# Reading an antibody interface, one trial at a time

The target is an MGS-like domain-containing protein from flowering plants (Mesangiospermae), possibly a single domain of it: MLDGCVKNLHPKVHGGILARRNLKHHMEALNEHEIGTIDVVVVNLYPFYDKVSSTSGISFEDGIENIDIGGLAMIRAAAKNHRYVLVKVDPKDYPELLEYLKGNQGDEMFCRKLAWKAFECVASYCSEVSEWLWKQTGVGSIFKGRAS

The starting binder is an antibody Fv: VH: QVQLQQSDAELVKPGASVKISCKASGYTFTDYFIHWAKQKPEQGLEWIGYIDPENGGTKYNEKFKGKATLTADKSSSTAYMQLNSLTSEDSAVYFCKRTPKHHWGQGTTLTVSS VL: DIQMTQSPASLSVSVGETVTITCRASENIDNWLAWYQQKQGKSPQLLVYAADRLDDGVPSRFSGSGSGTQYSLKINSLQSEDFGSYYCQHGYGDTITFGGGTRLEIK

Modelled complex:
Amino acid sequence: MLDGCVKNLHPKVHGGILARRNLKHHMEALNEHEIGTIDVVVVNLYPFYDKVSSTSGISFEDGIENIDIGGLAMIRAAAKNHRYVLVKVDPKDYPELLEYLKGNQGDEMFCRKLAWKAFECVASYCSEVSEWLWKQTGVGSIFKGRAS
Amino acid sequence: QVQLQQSDAELVKPGASVKISCKASGYTFTDYFIHWAKQKPEQGLEWIGYIDPENGGTKYNEKFKGKATLTADKSSSTAYMQLNSLTSEDSAVYFCKRTPKHHWGQGTTLTVSS
Amino acid sequence: DIQMTQSPASLSVSVGETVTITCRASENIDNWLAWYQQKQGKSPQLLVYAADRLDDGVPSRFSGSGSGTQYSLKINSLQSEDFGSYYCQHGYGDTITFGGGTRLEIK
Repeated sequence: MLDGCVKNLHPKVHGGILARRNLKHHMEALNEHEIGTIDVVVVNLYPFYDKVSSTSGISFEDGIENIDIGGLAMIRAAAKNHRYVLVKVDPKDYPELLEYLKGNQGDEMFCRKLAWKAFECVASYCSEVSEWLWKQTGVGSIFKGRAS
Repeated sequence: QVQLQQSDAELVKPGASVKISCKASGYTFTDYFIHWAKQKPEQGLEWIGYIDPENGGTKYNEKFKGKATLTADKSSSTAYMQLNSLTSEDSAVYFCKRTPKHHWGQGTTLTVSS
Repeated sequence: DIQMTQSPASLSVSVGETVTITCRASENIDNWLAWYQQKQGKSPQLLVYAADRLDDGVPSRFSGSGSGTQYSLKINSLQSEDFGSYYCQHGYGDTITFGGGTRLEIK
């Protein structure tokens, strides 16, 4: 189980998110494997850089353990299937989620906006991880003389 | 409670412009689209376009490009539709609508008369 | 652009009858279809979304059905408060089109 690192990557979770509801062979595949659909994905990614930056002296190993894998994968899967899956990544939206679930799902244009916001969130998160990893290389010590 | 309060009815002359407002309350204005629709008594509902108040992005029905301009003011939680070069064919009731989770404004009657 | 052909344009019926209104799209709209009711002088109100899901508070005598390009709104045991105008609307892709409307009148 890789210390729980792969739980959110389980085929039943991703199958339930990624299945296109209008395609019979997708829905038949879910039924064959006894997989239910997942119509809403809500993931709150803790800002990576805030976590590793606010903890002065965090070890490289601890920084690595703080990299989110499963949450990012679920966000990307839901955004890829935005026609059928609602994806929410902003905690401020949670109180309104119940109203949205009761509301109109007939506006594909808004689902496209949510997909864009989801990928923007992932891109920002990955940029922070990349910058942090860059600082952990030997190149970071070379840049000390350039501090300004 | 969600509310979309539209500006009062307008009586204008042909060739003029008008700006109809739609003030939102009871929800986070930038989290939802605002759509606009036109209704003439004998012709039903026509979609004009939408605006995303978060970034100002718009999409228009081709029939209304050049006729309508959609804007939004985040600070006042108000969407606007400007109609240009008015003719009698523009006489109608105009609605704003939030999506998703529908709420409609009360409508603004526009009368274009010489 | 996706055209929505709604029929009939008007209907004169009695309380207690069953009514079916149809809406046909020029392309597959994949159940991105809503039905609205509009009373005289009022704003439209949502009845059905996603082709077959009733909005909260809508009486169960209303039902939506269909898929692909063919959709229907059915009203069983029509009540006096059901008279008014009905519109379908697609939200597929990046455009929106309303059907031409159906005026439902008391006979």

The site is largely helical. Acidic Asp93, Glu96 and Glu99 lead into a loop around Gly106 and Asp107, followed by a helix bearing hydrophobic Met109 and Phe110 and basic Lys113 and Lys117. Asn22, Arg83 and Tyr84 lie in loops alongside.

Binder residues always carry VH or VL, and all others are the target's. Numbering is sequential along each chain. Every structure here is modelled, and every effect on binding is predicted from those models rather than measured. Each trial modifies the best design so far, the incumbent.

## Trial 1

In CDR-H1, VH Thr28 grazes Glu96, while VH Phe33 packs against Met109, Phe110 and Lys113. What follows from VH Thr28Tyr and VH Phe33Tyr?

Result: The pair is computed to be strongly unfavorable, and the starting design stays. No reliable pose emerges. A hydroxyl may suit the hydrophobic patch poorly, but either mutation could be responsible.

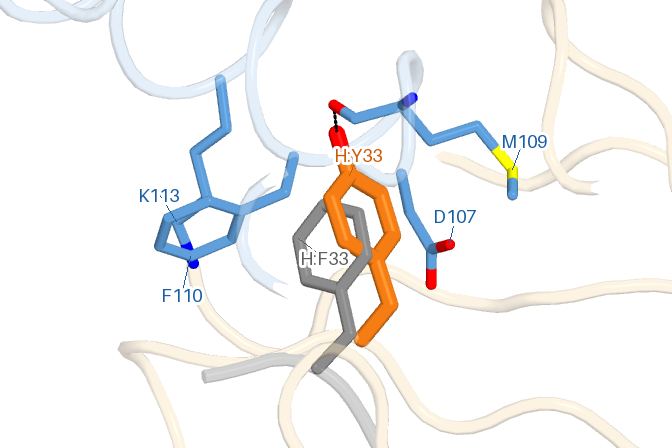
VH Phe33Tyr beside Met109, Phe110 and Lys113, with the old side chain gray, the new one orange and target residues blue. The close-ups each come from a single predicted structure, whose polar contacts are dashed; the text counts only contacts that most of the models share.

## Trial 2

In CDR-H3, VH Thr99 hydrogen-bonds to Asp107 and VH Lys101 forms a salt bridge with Glu99. How do VH Thr99Ser and VH Lys101Thr fare?

Result: The variant outperforms in silico and becomes the incumbent. VH Ser99 keeps the hydrogen bond, VH Thr101 packs on Glu99, and VH Pro100 gains contact with Gly103. Smaller side chains may let the loop settle differently, offsetting the lost salt bridge.

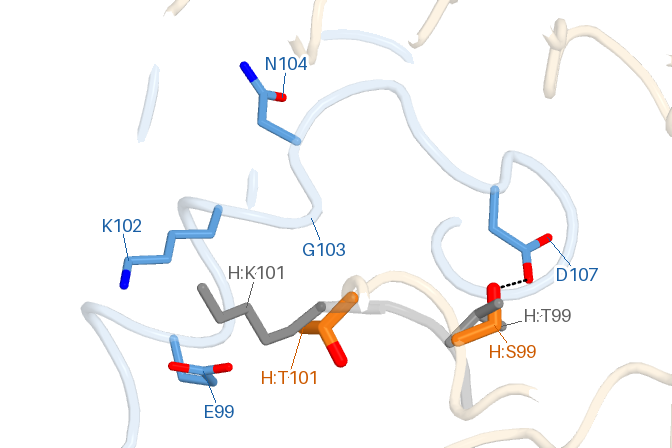
VH Lys101Thr and VH Thr99Ser near Glu99, Gly103 and Asp107.

## Trial 3

VH Thr101 rests on Glu99, and VL Trp32 in CDR-L1 spreads across Arg83, Cys111 and the stretch from Gln105 to Glu108. What do VH Thr101Lys and VL Trp32Tyr do?

Result: The predicted effect is negative, so neither is kept. The Glu99 salt bridge returns, and VL Tyr32 hydrogen-bonds to the Arg83 backbone, but packs only on Asp107 and Glu108. The smaller ring plausibly covers too little surface, though the lysine may also contribute.

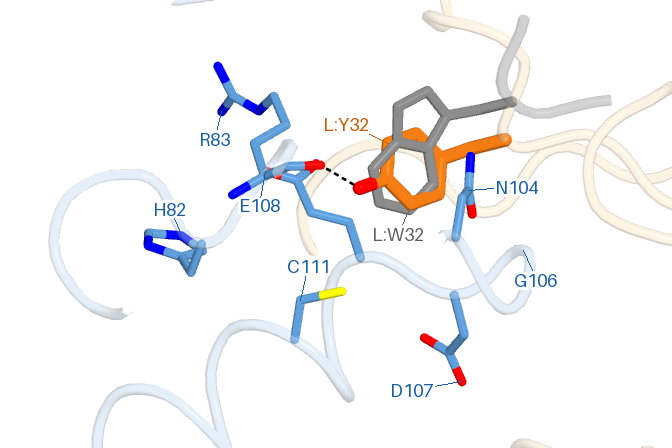
VL Trp32Tyr among Arg83, Asp107, Glu108 and Cys111.

## Trial 4

VH Thr101 contacts Glu99, VL Asn31 and VL Ala50 brush Gln105, and VL Gly91 shares a backbone hydrogen bond with Glu108. How does the design respond to VH Thr101Phe, VL Asn31Ser, VL Ala50Val and VL Gly91Asp?

Result: It underperforms badly in silico and is dropped. With no dependable pose, the cause is uncertain, although an aspartate near Asp107 and Glu108 could be repelled.

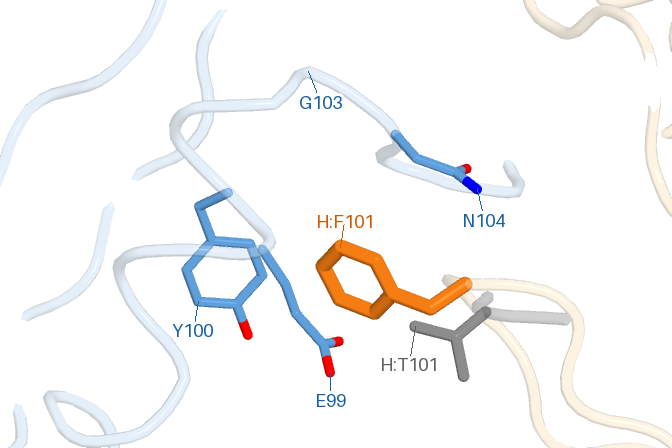
VH Thr101Phe near Glu99, Tyr100 and Gly103.

## Trial 5

VH Tyr32 in CDR-H1 hydrogen-bonds to Glu96 and touches Tyr100, while framework residue VL Tyr49 leans on Lys102. What comes of VH Tyr32Trp and VL Tyr49Arg?

Result: The predicted effect is positive, and both carry forward. VH Trp32 retains the hydrogen bond and packs on Glu96, Glu99, Tyr100 and Phe110. VL Arg49 adds a hydrogen bond to the Leu101 backbone. Broader ring coverage and a long donor reaching the backbone could each help.

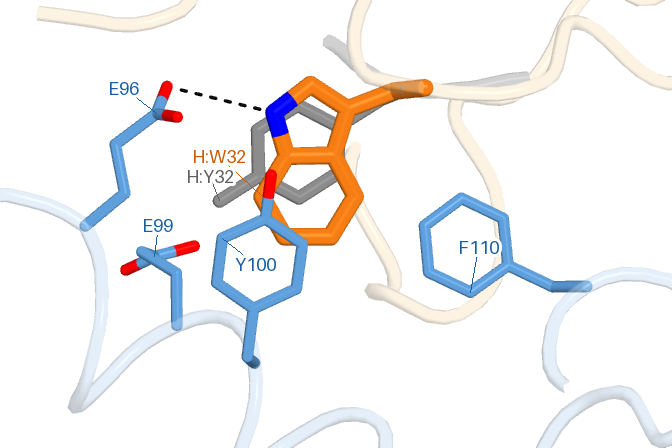
VH Tyr32Trp with Glu96, Glu99, Tyr100 and Phe110.

## Trial 6

VH Thr28 skims Glu96, VH Phe33 covers the Met109 patch, VL Trp32 spans Arg83 and the central loop, and VL Arg49 bonds to Leu101. What happens with VH Thr28Tyr, VH Phe33Asp, VL Trp32Leu and VL Arg49Trp?

Result: The set is computed to be highly unfavorable and is discarded. The model cannot place the binder with confidence. Losing two broadly packed aromatic rings is a plausible cause, though no mutation is isolated.

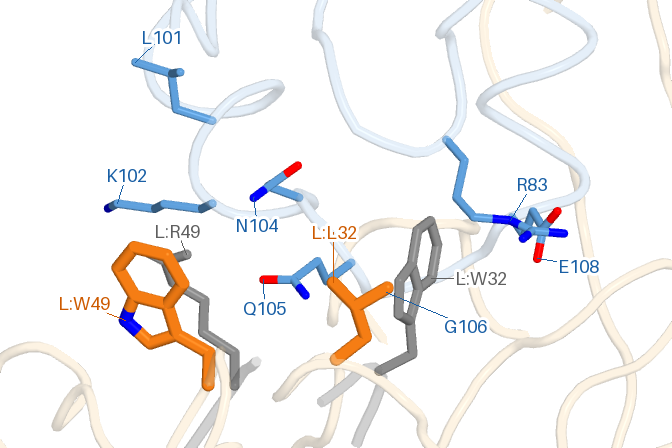
VL Trp32Leu and VL Arg49Trp, overlaid near Arg83, Leu101, Lys102 and Glu108.

## Trial 7

VH Phe33 packs around Met109, VH Ser99 bonds to Asp107, VH Pro100 nestles against the central loop and Phe110, and VL Arg49 reaches Leu101. Where do VH Phe33Ser, VH Ser99Arg, VH Pro100Tyr and VL Arg49Tyr lead?

Result: The variant underperforms by a wide margin in silico, and the incumbent stands. The pose shifts. VH Arg99 and VH Tyr100 both engage Asp107, and VL Tyr49 packs on Leu98, Leu101 and Lys102, but VH Ser33 holds no stable contact. New bonds apparently cannot replace the original fit.

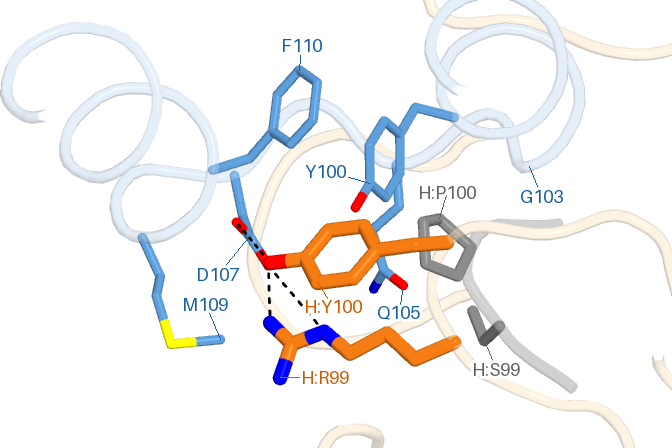
VH Pro100Tyr and VH Ser99Arg, overlaid near Tyr100, Gln105, Asp107 and Phe110.

## Trial 8

VH Thr28 barely reaches Glu96, and VH Asp31 sits near the like charges of Asp93 and Glu96. What is the effect of VH Thr28Asn and VH Asp31Lys?

Result: The predicted effect is about neutral, and neither is kept. VH Lys31 forms a salt bridge with Asp93, and its backbone bonds to Tyr100. Lost contacts with Phe110, Arg112 and Lys113 may cancel that gain.

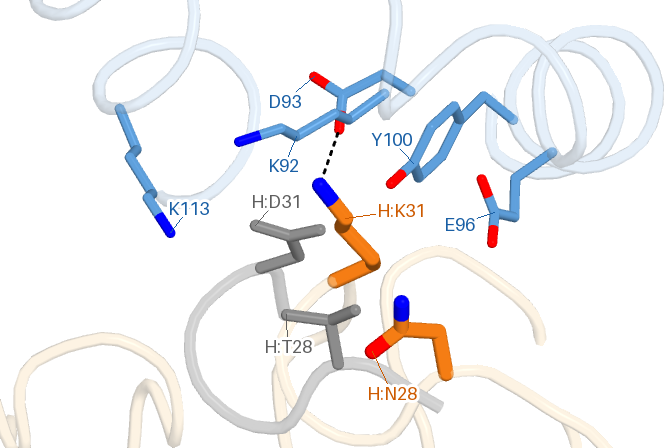
VH Asp31Lys and VH Thr28Asn near Asp93, Glu96 and Tyr100.

## Trial 9

VL Asp30 in CDR-L1 hydrogen-bonds to Tyr84 and, through its backbone, Gln105. VL Asp56 in CDR-L2 pairs with Lys102. How do VL Asp30Gly and VL Asp56Tyr perform?

Result: The pair is computed to be very unfavorable and is set aside. Neither replacement keeps a lasting contact, and VH Pro100 loses Gly106 and Asp107. These polar contacts may help seat the whole binder.

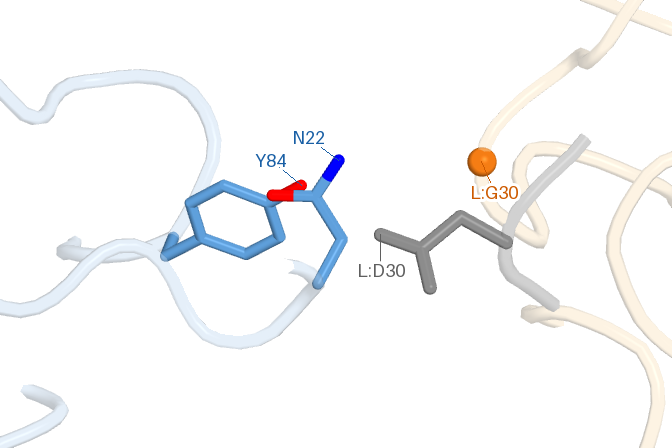
VL Asp30Gly beside Asn22 and Tyr84.

## Trial 10

VH Asp31 faces Asp93 and Glu96, and VH Thr101 touches Glu99. In CDR-L3, VL Gly91 bonds to the Glu108 backbone and VL Ile96 packs on Met109. What do VH Asp31Lys, VH Thr101Arg, VL Gly91Asn and VL Ile96Arg bring?

Result: This combination outperforms in silico and becomes the incumbent. VH Lys31 forms salt bridges with Asp90 and Asp93, VH Arg101 with Glu99 despite nearby Lys102, and VL Arg96 with Asp107. VL Asn91 bonds to the Gly106 backbone, and VH Thr28 now bonds to Glu96. Charge matching probably helps, but no single mutation earns the credit, and VH Lys31 brought no net gain in trial 8.

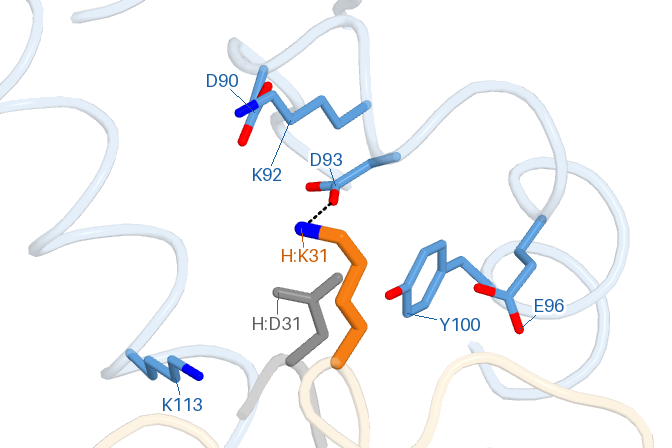
VH Asp31Lys near Asp90, Lys92, Asp93 and Tyr100.

## Trial 11

VH Tyr27 grazes Glu96, and VL Asn91 bonds to Gly106. In CDR-H2, VH Tyr50 packs on Met109 and VH Asp52 pairs with Lys113. What about VH Tyr27Arg, VH Tyr50Trp, VH Asp52Gly and VL Asn91Tyr?

Result: The predicted effect is strongly negative, and all are discarded. No trustworthy pose is found, so crowding by larger rings and loss of the salt bridge remain guesses.

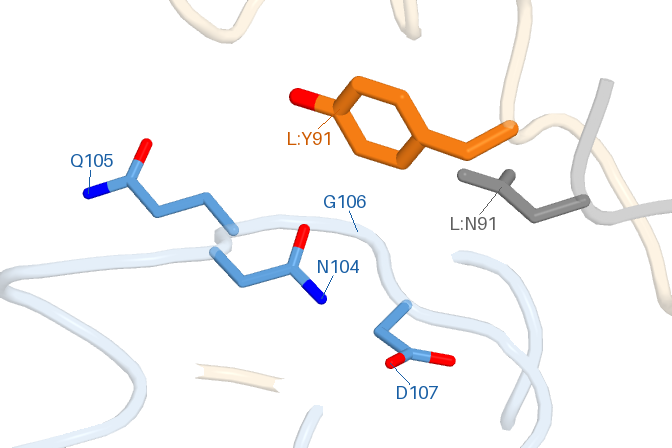
VL Asn91Tyr beside Gln105, Gly106 and Asp107.

## Trial 12

VH Thr28 bonds to Glu96 through side chain and backbone, while VL Asp94 packs on Met109 and pairs with Arg112. How do VH Thr28Asn and VL Asp94Gln compare?

Result: The variant roughly ties in silico, so the incumbent remains. VH Asn28 keeps only the backbone bond, and VL Gln94 only the packing. The lost interactions seem to contribute little, or are offset elsewhere.

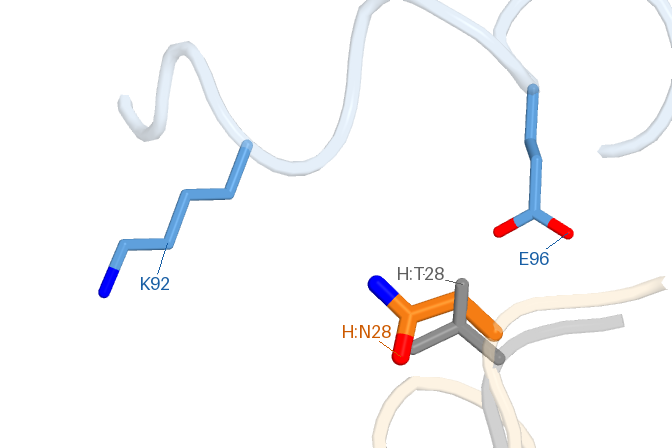
VH Thr28Asn near Lys92 and Glu96.

## Trial 13

VH Thr28 again starts bonded to Glu96, whereas VH Gly57 in CDR-H2 has no regular target contact. What do VH Thr28Asn and VH Gly57Asn yield?

Result: The computed change is negligible, and neither is adopted. VH Asn28 preserves the backbone bond and VH Asn57 finds no steady partner, suggesting that both positions tolerate asparagine.

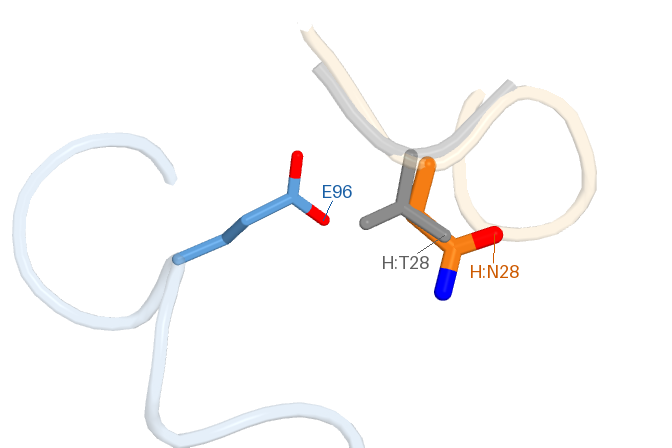
VH Thr28Asn beside Glu96.

## Trial 14

VH Thr30 lightly touches Lys113, and VH Glu54 forms salt bridges with Lys113 and Lys117. What follows from VH Thr30Glu and VH Glu54Asp?

Result: The predicted effect is essentially neutral, leaving the incumbent in place. VH Glu30 stays marginal. The shorter VH Asp54 loses Lys117 but holds Lys113, perhaps the more important partner.

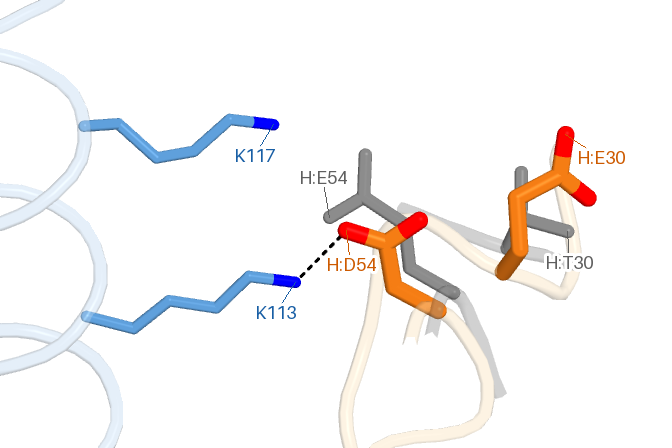
VH Glu54Asp and VH Thr30Glu near Lys113 and Lys117.

## What this target favors

The best design comes from trial 10: VH: QVQLQQSDAELVKPGASVKISCKASGYTFTKWFIHWAKQKPEQGLEWIGYIDPENGGTKYNEKFKGKATLTADKSSSTAYMQLNSLTSEDSAVYFCKRSPRHHWGQGTTLTVSS VL: DIQMTQSPASLSVSVGETVTITCRASENIDNWLAWYQQKQGKSPQLLVRAADRLDDGVPSRFSGSGSGTQYSLKINSLQSEDFGSYYCQHNYGDTRTFGGGTRLEIK

It far outperforms the start in silico, with a confidently modelled interface. It carries VH Asp31Lys, VH Tyr32Trp, VH Thr99Ser, VH Lys101Arg, VL Tyr49Arg, VL Gly91Asn and VL Ile96Arg.

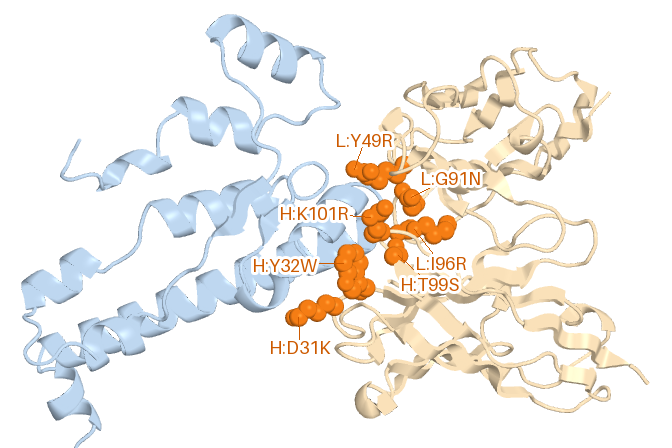
The final complex, with the target pale blue, the binder pale orange and side chains that differ from the start as orange spheres.

Because mutations came in groups, these lessons are inferences. The predictions favor broad aromatic packing: VH Phe33 on Met109, Phe110 and Lys113, VH Trp32 against Glu96, Glu99 and Tyr100, and VL Trp32 between Arg83 and the central loop. Compact VH Ser99 and VH Pro100 fit beside Asp107, while the donors VL Arg49 and VL Asn91 reach the target's backbone.

Around that core, they favor matched charges. VH Lys31, VH Arg101 and VL Arg96 meet Asp90, Asp93, Glu99 and Asp107, although threonine also serves at VH 101. Acids at VH 52 and VH 54 face Lys113, VL Asp56 faces Lys102, and VL Asp30 supplies polar contact near Asn22.

The predictions argue against replacing VH Phe33, shrinking VL Trp32, enlarging VH 99 and VH 100 together, or stripping both VL Asp30 and VL Asp56. An added salt bridge is not expected to make up for lost packing.